Mutating a nanobody against a bacterial DUF3347 domain-containing protein

Target sequence: MKTIKIYVPLSFILGLIFTSCQTKTQAPKVKEAEPEVAIIEEISPKLTDVNAVFKSQITEVYQAYNQLKDALVASDSALAVIGANAVLTNLNKVDMGLLTQPEAHQVWMTEKPLLAKTLNELIKSTTLESQRALFLQISNNMINLIENFGTSEKVMVQFCPMADDFKGGFWLSKDSAIKNPYFGSKMMTCGSTKKIVNP

Starting nanobody, numbered sequentially along the chain: EVQLVESGGGLVQAGGSLRLSCAASGFISSDDTMTWYRQAPGKEREWVAAISSKGRTAYADSVKGRFTISRDNSKNTVYLQMNSLKPEDTAVYYCNVGRYVGTSYEPLYWGQGTQVTVSS

Predicted complex (target, then binder):
């Protein structure tokens, strides 16, 4: 019998997995998988000793990122430039001097320059195609930031396997509803939540 | 001028299988992407699966492991093998042919749909 992983937010669970005291009666037992439950991984931020002010500043960057994402969902290139400016503005307010761990400094020193560079390229871009290509990179860097530092909110990591010519594309969202930033209305429901980053 | 005709829908009990076909009656570029969507009553049309011209496949998480998309370019046909069907798979299933323009997807042609009903 195969072990079936069941992810329940209630963790209470558990209930008793069926323990049959069926005395060897010839029960018809097709090797039947238990009902398959979609499992969404929930994780905590990798860095556990993050200053609360720093985490609040990362939360502001993430909230501005959602404005950029929503502009691309709406296929609005002008709003995307506004959103990218908001991300960059909040990114520049983050005080890395609040970090006390070498690992935290290393993450910041890696991701911040990459984000700033790609955001500046997006701000100069005039086409949705270019903005969405840059957004894929921004999203990968934002995912690394959020998985390391966390925010004050639950953050959903979402994925569409058709993005980037079937290579796939990730993004972050505060909502479980799938609204695709790579295709907008052309393929709004392509995606699923792959994991949740808890505060 | 391109017509897509879905077939293979019907009524099936939960746990059963169906195989949908979508045949094109006109020119389809070998570079085109073929996609299945579905729409349950009162819901938005939902992306289900896609297959690229090079045979790369992608699936919605709700169907992954149960559904298989394939194509036969010599027949201009895409298939959807649906196994372990559940009542929540009940929908009208639509075939789509589209094309990437850069990173954008353009849906070019749609079929009229075929009903799949999964009884409990």
């Amino acid at each position: 019998m195969k072990t079936i992983k069941i992810y329940v937010p209630l963790s209470f669970i558990l209930g008793l997995i069926f323990t049959s005291c069926q005395t060897k009666t010839q029960a018809p037992k097709v090797k039947e998988a238990e009902p398959e439950v979609a499992i969404i991984e929930e994780i905590s931020p990798k860095l556990t000793d993050v200053n609360a002010v720093f985490k609040s500043q990362i939360t502001e960057v993430y909230q501005a990122y959602n404005q950029l994402k929503d502009a691309l969902v709406a296929s609005d290139s002008a709003l995307a430039v506004i959103g990218a400016n908001a991300v960059l503005t909040n990114l520049n307010k983050v005080d890395m001097g609040l970090l006390t761990q070498p690992e935290a400094h290393q993450v910041w020193m890696t991701e911040k320059p990459l984000l700033a560079k790609t955001l500046n390229e997006l701000i100069k871009s005039t086409t949705l195609e270019s903005q969405r290509a840059l957004f894929l990179q921004i999203s990968n860097n934002m995912i690394n930031l959020i998985e390391n530092f966390g925010t004050s909110e639950k953050v959903m990591v979402q994925f569409c396997p058709m993005a980037d010519d079937f290579k796939g594309g990730f993004w972050l969202s505060k909502d479980s509803a799938i609204k695709n930033p790579y295709f907008g209305s052309k393929m709004m429901t392509c995606g699923s939540t792959k994991k949740i980053v808890n505060p | 001028e391109v017509q897509l005709v879905e077939s293979g829908g019907g009524l099936v009990q939960a746990g059963g299988s169906l195989r949908l076909s979508c045949a094109a009656s006109g020119f389809i570029s070998s570079d085109d992407t073929m996609t299945w969507y579905r729409q349950a009553p009162g819901k938005e049309r939902e992306w289900v699966a896609a297959i690229s011209s090079k045979g790369r496949t992608a699936y919605a998480d709700s169907v992954k492991g149960r559904f298989t998309i394939s194509r036969d370019n010599s027949k201009n046909t895409v298939y959807l093998q649906m196994n372990s069907l559940k009542p929540e798979d009940t929908a009208v299933y639509y075939c789509n042919v589209g094309r990437y323009v850069g990173t954008s997807y353009e849906p070019l042609y749609w079929g009229q749909g075929t009903q799949v009903t999964v009884s409990s």

Every structure and binding effect described here is a computational prediction, not a measurement.

1. Please excuse the basic question, but what does S104G do to affinity for the target? It raises the predicted affinity. The binder's S104, in CDR3, has no steady contact, while glycine grazes target F183 and the pose shifts. So slight a contact explains little, though a more flexible backbone may help the loop settle. This variant becomes the parent, the best design so far, on which the next step builds.

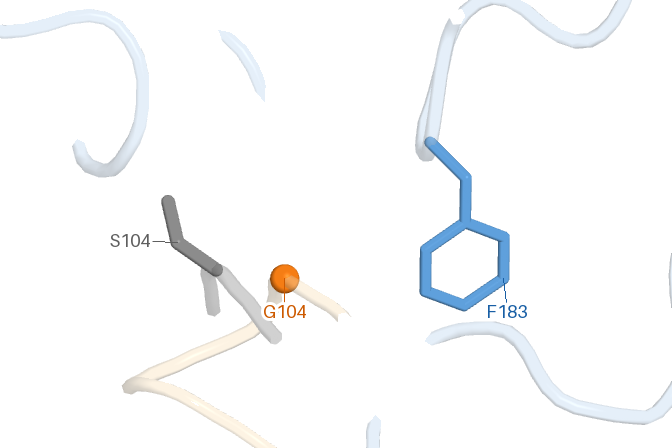
S104G beside target F183, with the old side chain in gray, the new one in orange and target residues in blue. These views use one predicted model apiece and draw its polar contacts as dashes; the discussion ignores those that don't recur across predictions.

2. How should S52K+P107R rank against the parent? Far below it in predicted binding. In the parent, S52 of CDR2 rests against target F166 and P107 of CDR3 against target K186; the variant cannot be placed reliably. Lysine may crowd the aromatic ring, or arginine may repel K186, but their effects cannot be separated.

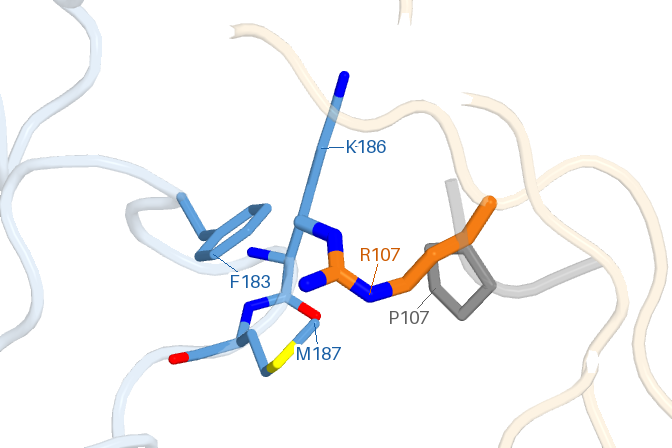
P107R with target F183, K186 and M187.

3. What's the binding verdict on T33V? Indifferent: no real change is predicted. Threonine and valine are similar in shape, and either one at this CDR1 position lies against target F166, so the hydroxyl seems dispensable. The pose shifts, and binder Y100 stops leaning on target M162. The parent stays.

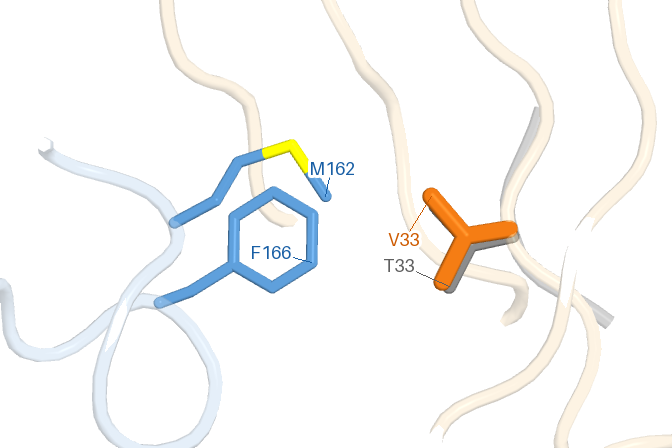
T33V with target M162 and F166.

4. Does A50Y+R56Y+G104T leave binding intact? No, predicted binding is badly impaired, and no trustworthy pose emerges. In the parent's CDR2, A50 nestles against target M162 and F166, while R56 forms a salt bridge and a hydrogen bond with target D165. G104 only brushes target F183. Tyrosine may be too large for alanine's space, though any of the mutations could contribute.

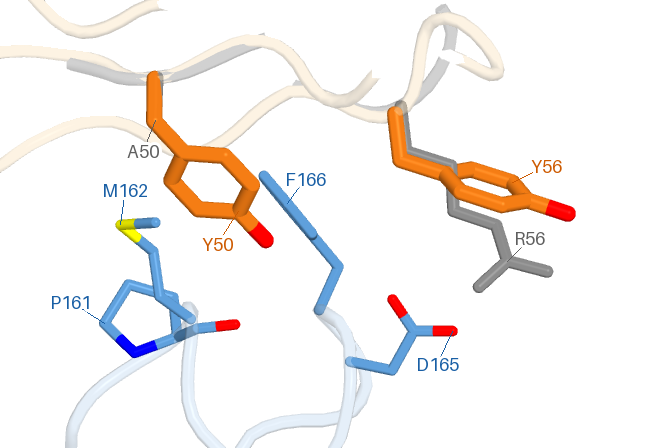
A50Y+R56Y laid onto the parent's pose, with target P161, M162, D165 and F166.

5. Can you tell me what S52D+G102L does to affinity? It lowers the predicted affinity sharply, leaving the pose uncertain. The parent's S52 meets target F166, and its G102, in CDR3, skims target E129. A charge beside a nonpolar ring could be costly, as could bulk where glycine had no side chain.

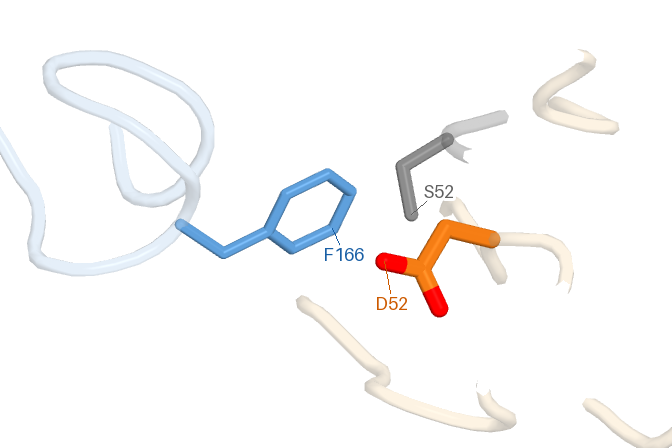
S52D with target F166.

6. What does E106Y do to affinity for the target? It greatly reduces the predicted affinity. The binder's E106, in CDR3, forms a salt bridge with target K186. Tyrosine still lies against that lysine but cannot balance its charge, and the pose shifts. This suggests that the charge pairing matters more than mere contact.

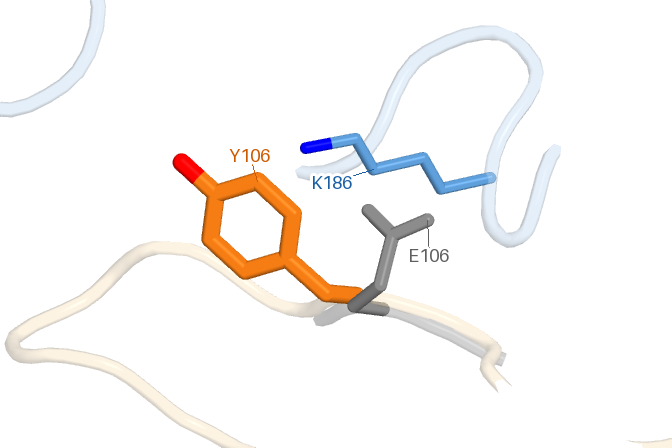
E106Y with target K186.

7. Where does D32Y+T33V+T103V rank against the parent? Above it in predicted binding, so all three mutations are carried forward. In CDR1, position 32 has no steady contact before or after, and 33 stays against target F166. In CDR3, T103 has a backbone hydrogen bond to target E129; V103 instead fits against target R132, A133 and D164, pairing its backbone with that of D164.

As the pose shifts, framework Y37 gains contacts with target K186 and M187, and binder E46 meets target T189 while binder R45 loses its bond there. The nonpolar V103 is a plausible source of the gain, but it is not tested alone.

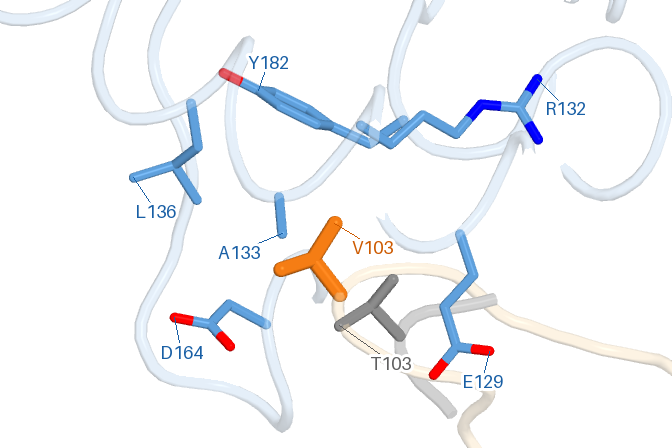
T103V with target E129, R132, A133, L136, D164 and Y182.

8. What's the verdict on V33L? Unfavorable: weaker binding is predicted. Leucine keeps valine's contact with target F166 and reaches target M162, while binder V103 picks up target L136. These added contacts do not explain the loss; perhaps the site suits the compact, branched shape shared by valine and threonine.

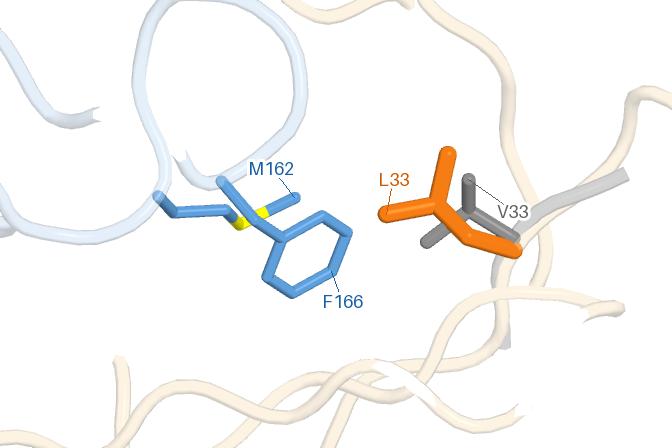
V33L with target M162 and F166.

9. Does binding survive R56Y+Y100H+G102Y intact? No, it is predicted to be far weaker. Y56 stays against target F166 but lacks arginine's salt bridge to target D165. In CDR3, Y100 contacts target M162, D165 and F166 and donates or accepts backbone hydrogen bonds there, whereas H100 touches only target F183. Y102 rests on target E129 without glycine's backbone bond. The pose shifts and several framework contacts vanish, so the damage may be shared.

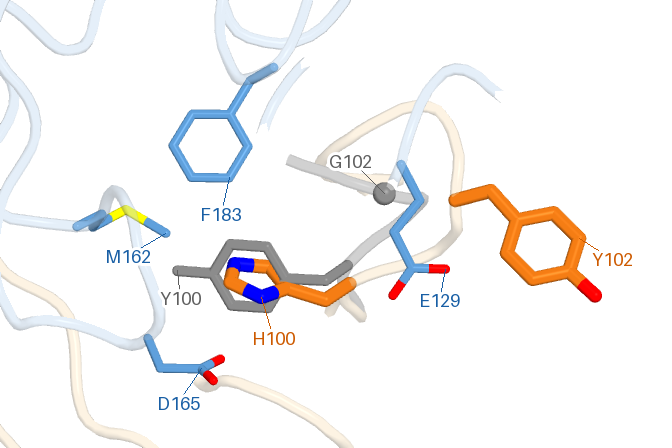
Y100H+G102Y with target E129, M162, D165 and F183, the parent laid onto the new pose.

10. What happens to affinity with I51V+Y105R+P107G? The predicted affinity falls steeply, and the model finds no dependable pose. The parent's I51, in CDR2, hardly reaches target F166, but its Y105, in CDR3, lies against target M162, F183 and M187. Arginine probably suits that greasy patch poorly, and replacing P107, beside target K186, with glycine may loosen the loop.

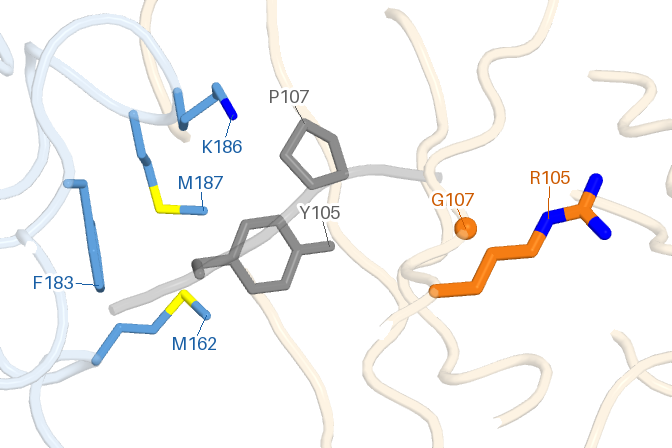
Y105R+P107G laid onto the parent's pose, with target M162, F183, K186 and M187.

11. And what does V33L+I51Y+P107E do to affinity? It reduces the predicted affinity greatly. L33 still meets target F166, Y51 loses isoleucine's faint contact with that ring, and E107 lies against target K186 as proline does, without forming a salt bridge. The pose shifts, and binder E46 leaves target T189. V33L is unfavorable alone, but the others may add to the loss.

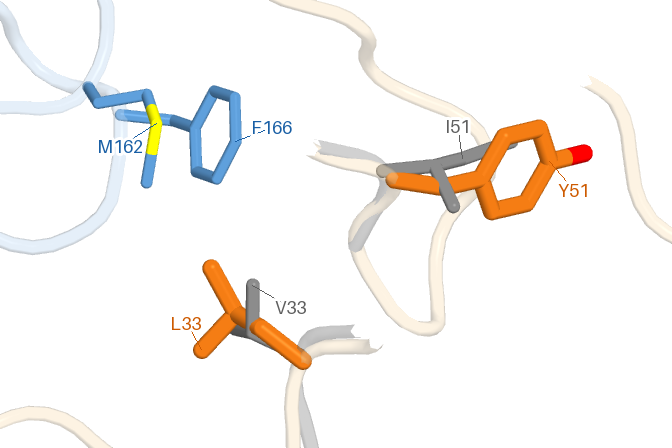
V33L+I51Y with target M162 and F166, the parent laid onto the new pose.

12. How should S52N+Y59N+P107R be ranked? Far below the parent in predicted binding, with no reliable placement on the target. The parent's S52 and P107 contact target F166 and K186 respectively, while its Y59, in CDR2, grazes target P161. Both 52 and 107 may be sensitive to size or shape, but neither is mutated alone.

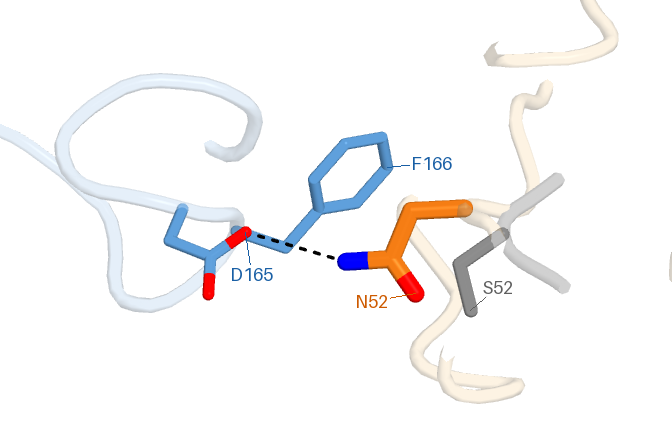
S52N with target D165 and F166.

13. What's the binding verdict on R56D? Indifferent: predicted binding is about the same, and the parent stays. Aspartate gives up the salt bridge to target D165 but keeps the contact with target F166, and binder V103 gains target L136. Since even reversing the charge is tolerated, this bridge seems to contribute little.

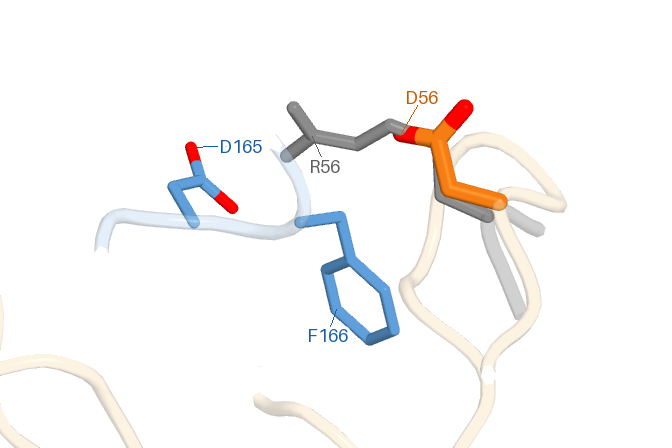
R56D with target D165 and F166.

14. Does G102D leave binding intact? No, predicted binding suffers greatly. The binder's G102 forms a backbone hydrogen bond to target E129, whereas aspartate puts a negative charge close to that glutamate. Framework Y37, E46 and D61 also lose contacts. Repulsion is a likely cause, perhaps along with the loss of glycine's compactness and flexibility.

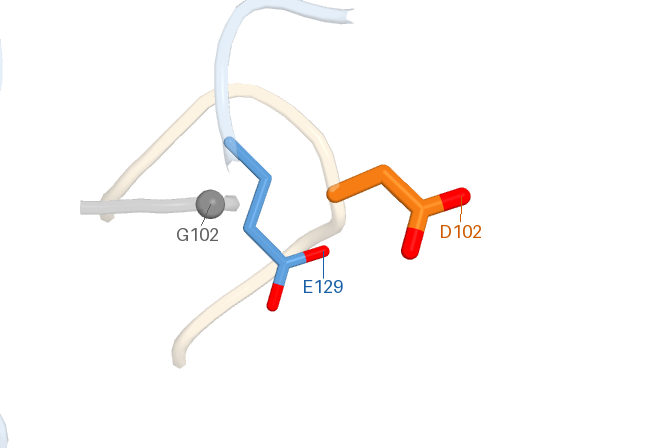
G102D with target E129, the parent laid onto the new pose.

15. Can you tell me what K54D+G104S does to affinity? It raises the predicted affinity, giving a new parent. Position 54, in CDR2, has no steady contact either way. G104 only brushes target Y182 and F183, while serine hydrogen-bonds to the Y182 backbone and sits against F183. Binder E106 adds contact with target K186, though binder Y100 and G102 each lose a hydrogen bond. Serine, dropped in step 1, may suit the loop's present pose, but K54D could also be responsible.

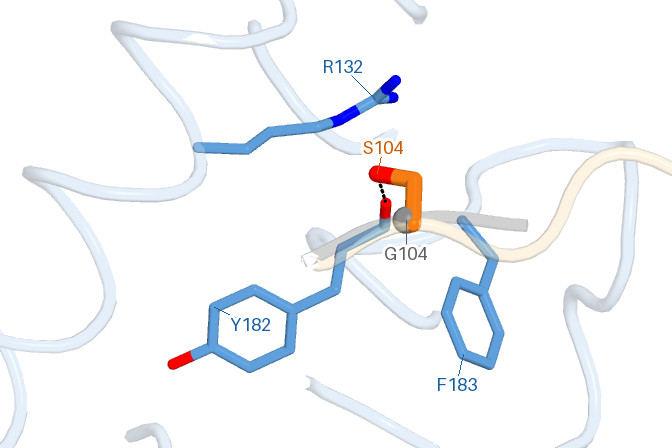
G104S with target R132, Y182 and F183.

16. What does R56H+Y59W+Y105F do to affinity for the target? It reduces the predicted affinity sharply. H56 keeps target F166 but loses arginine's bonds to target D165, and W59 skims target P161 just as tyrosine does. F105 only grazes target M162, giving up tyrosine's contacts with target F183 and M187, as the pose shifts. Because R56D is tolerated, suspicion falls more on the other mutations, without singling one out.

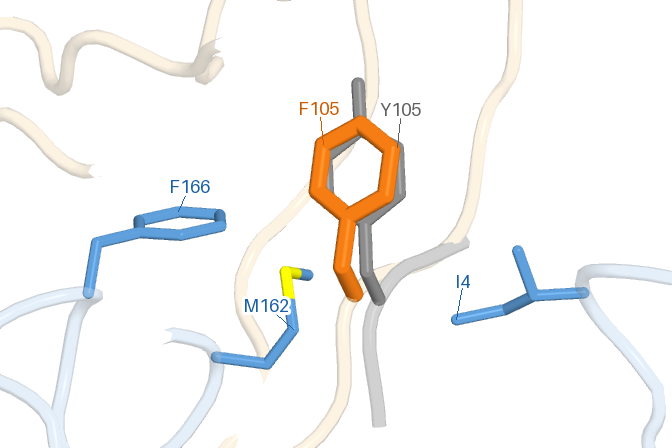
Y105F with target I4, M162 and F166, the parent laid onto the new pose.

17. How does T35Q rank against the parent? Far below it in predicted binding. Both threonine and glutamine at this CDR1 position touch target M162 and M187 only lightly, so the contacts do not explain the drop. The pose shifts, possibly because a longer polar side chain fits poorly there.

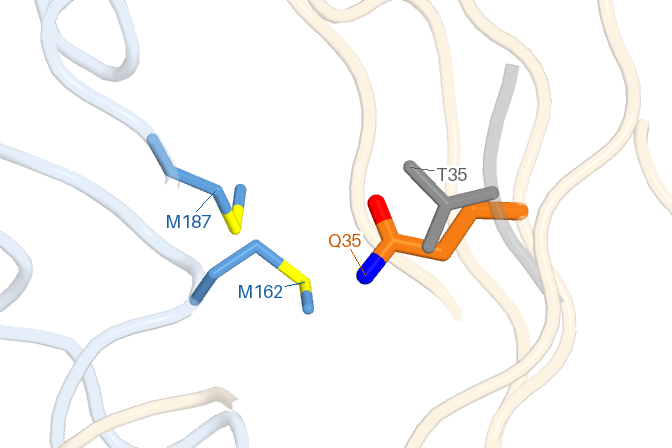
T35Q with target M162 and M187.

The best design overall comes from step 15 and differs from the start by D32Y+T33V+K54D+T103V. It is predicted to bind far better than the starting nanobody, with a confidently modelled interface.

Final sequence: EVQLVESGGGLVQAGGSLRLSCAASGFISSDYVMTWYRQAPGKEREWVAAISSDGRTAYADSVKGRFTISRDNSKNTVYLQMNSLKPEDTAVYYCNVGRYVGVSYEPLYWGQGTQVTVSS

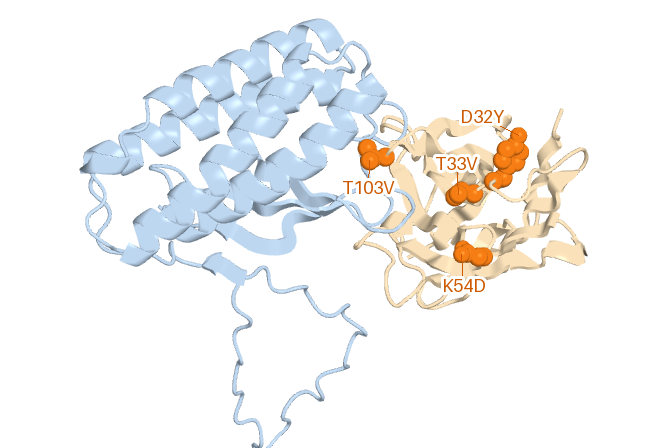
The final complex, with the target in pale blue, the binder in pale orange and side chains that differ from the start as orange spheres.

What does this target want from a binder? The predictions favor covering its nonpolar loop residues P161, M162, F166, F183 and M187 with aromatic side chains (binder W47, Y100 and Y105) and compact ones (binder V33, A50, S52 and A58). Binder V103 fits against the helix at target R132 and A133, and binder S104 bonds to the backbone of target Y182, though neither gain is isolated. An acid at binder position 106, paired with target K186, matters far more than the bridge from binder R56. Framework Y37, E46 and D61 complete the interface, the last pairing with target K194, but go untested.

The predictions disfavor leucine at binder position 33, glutamine at 35, tyrosine at 106 and an acid at 102, beside target E129. They also suggest keeping binder S52, Y100, Y105 and P107, although that evidence comes only from combined mutations.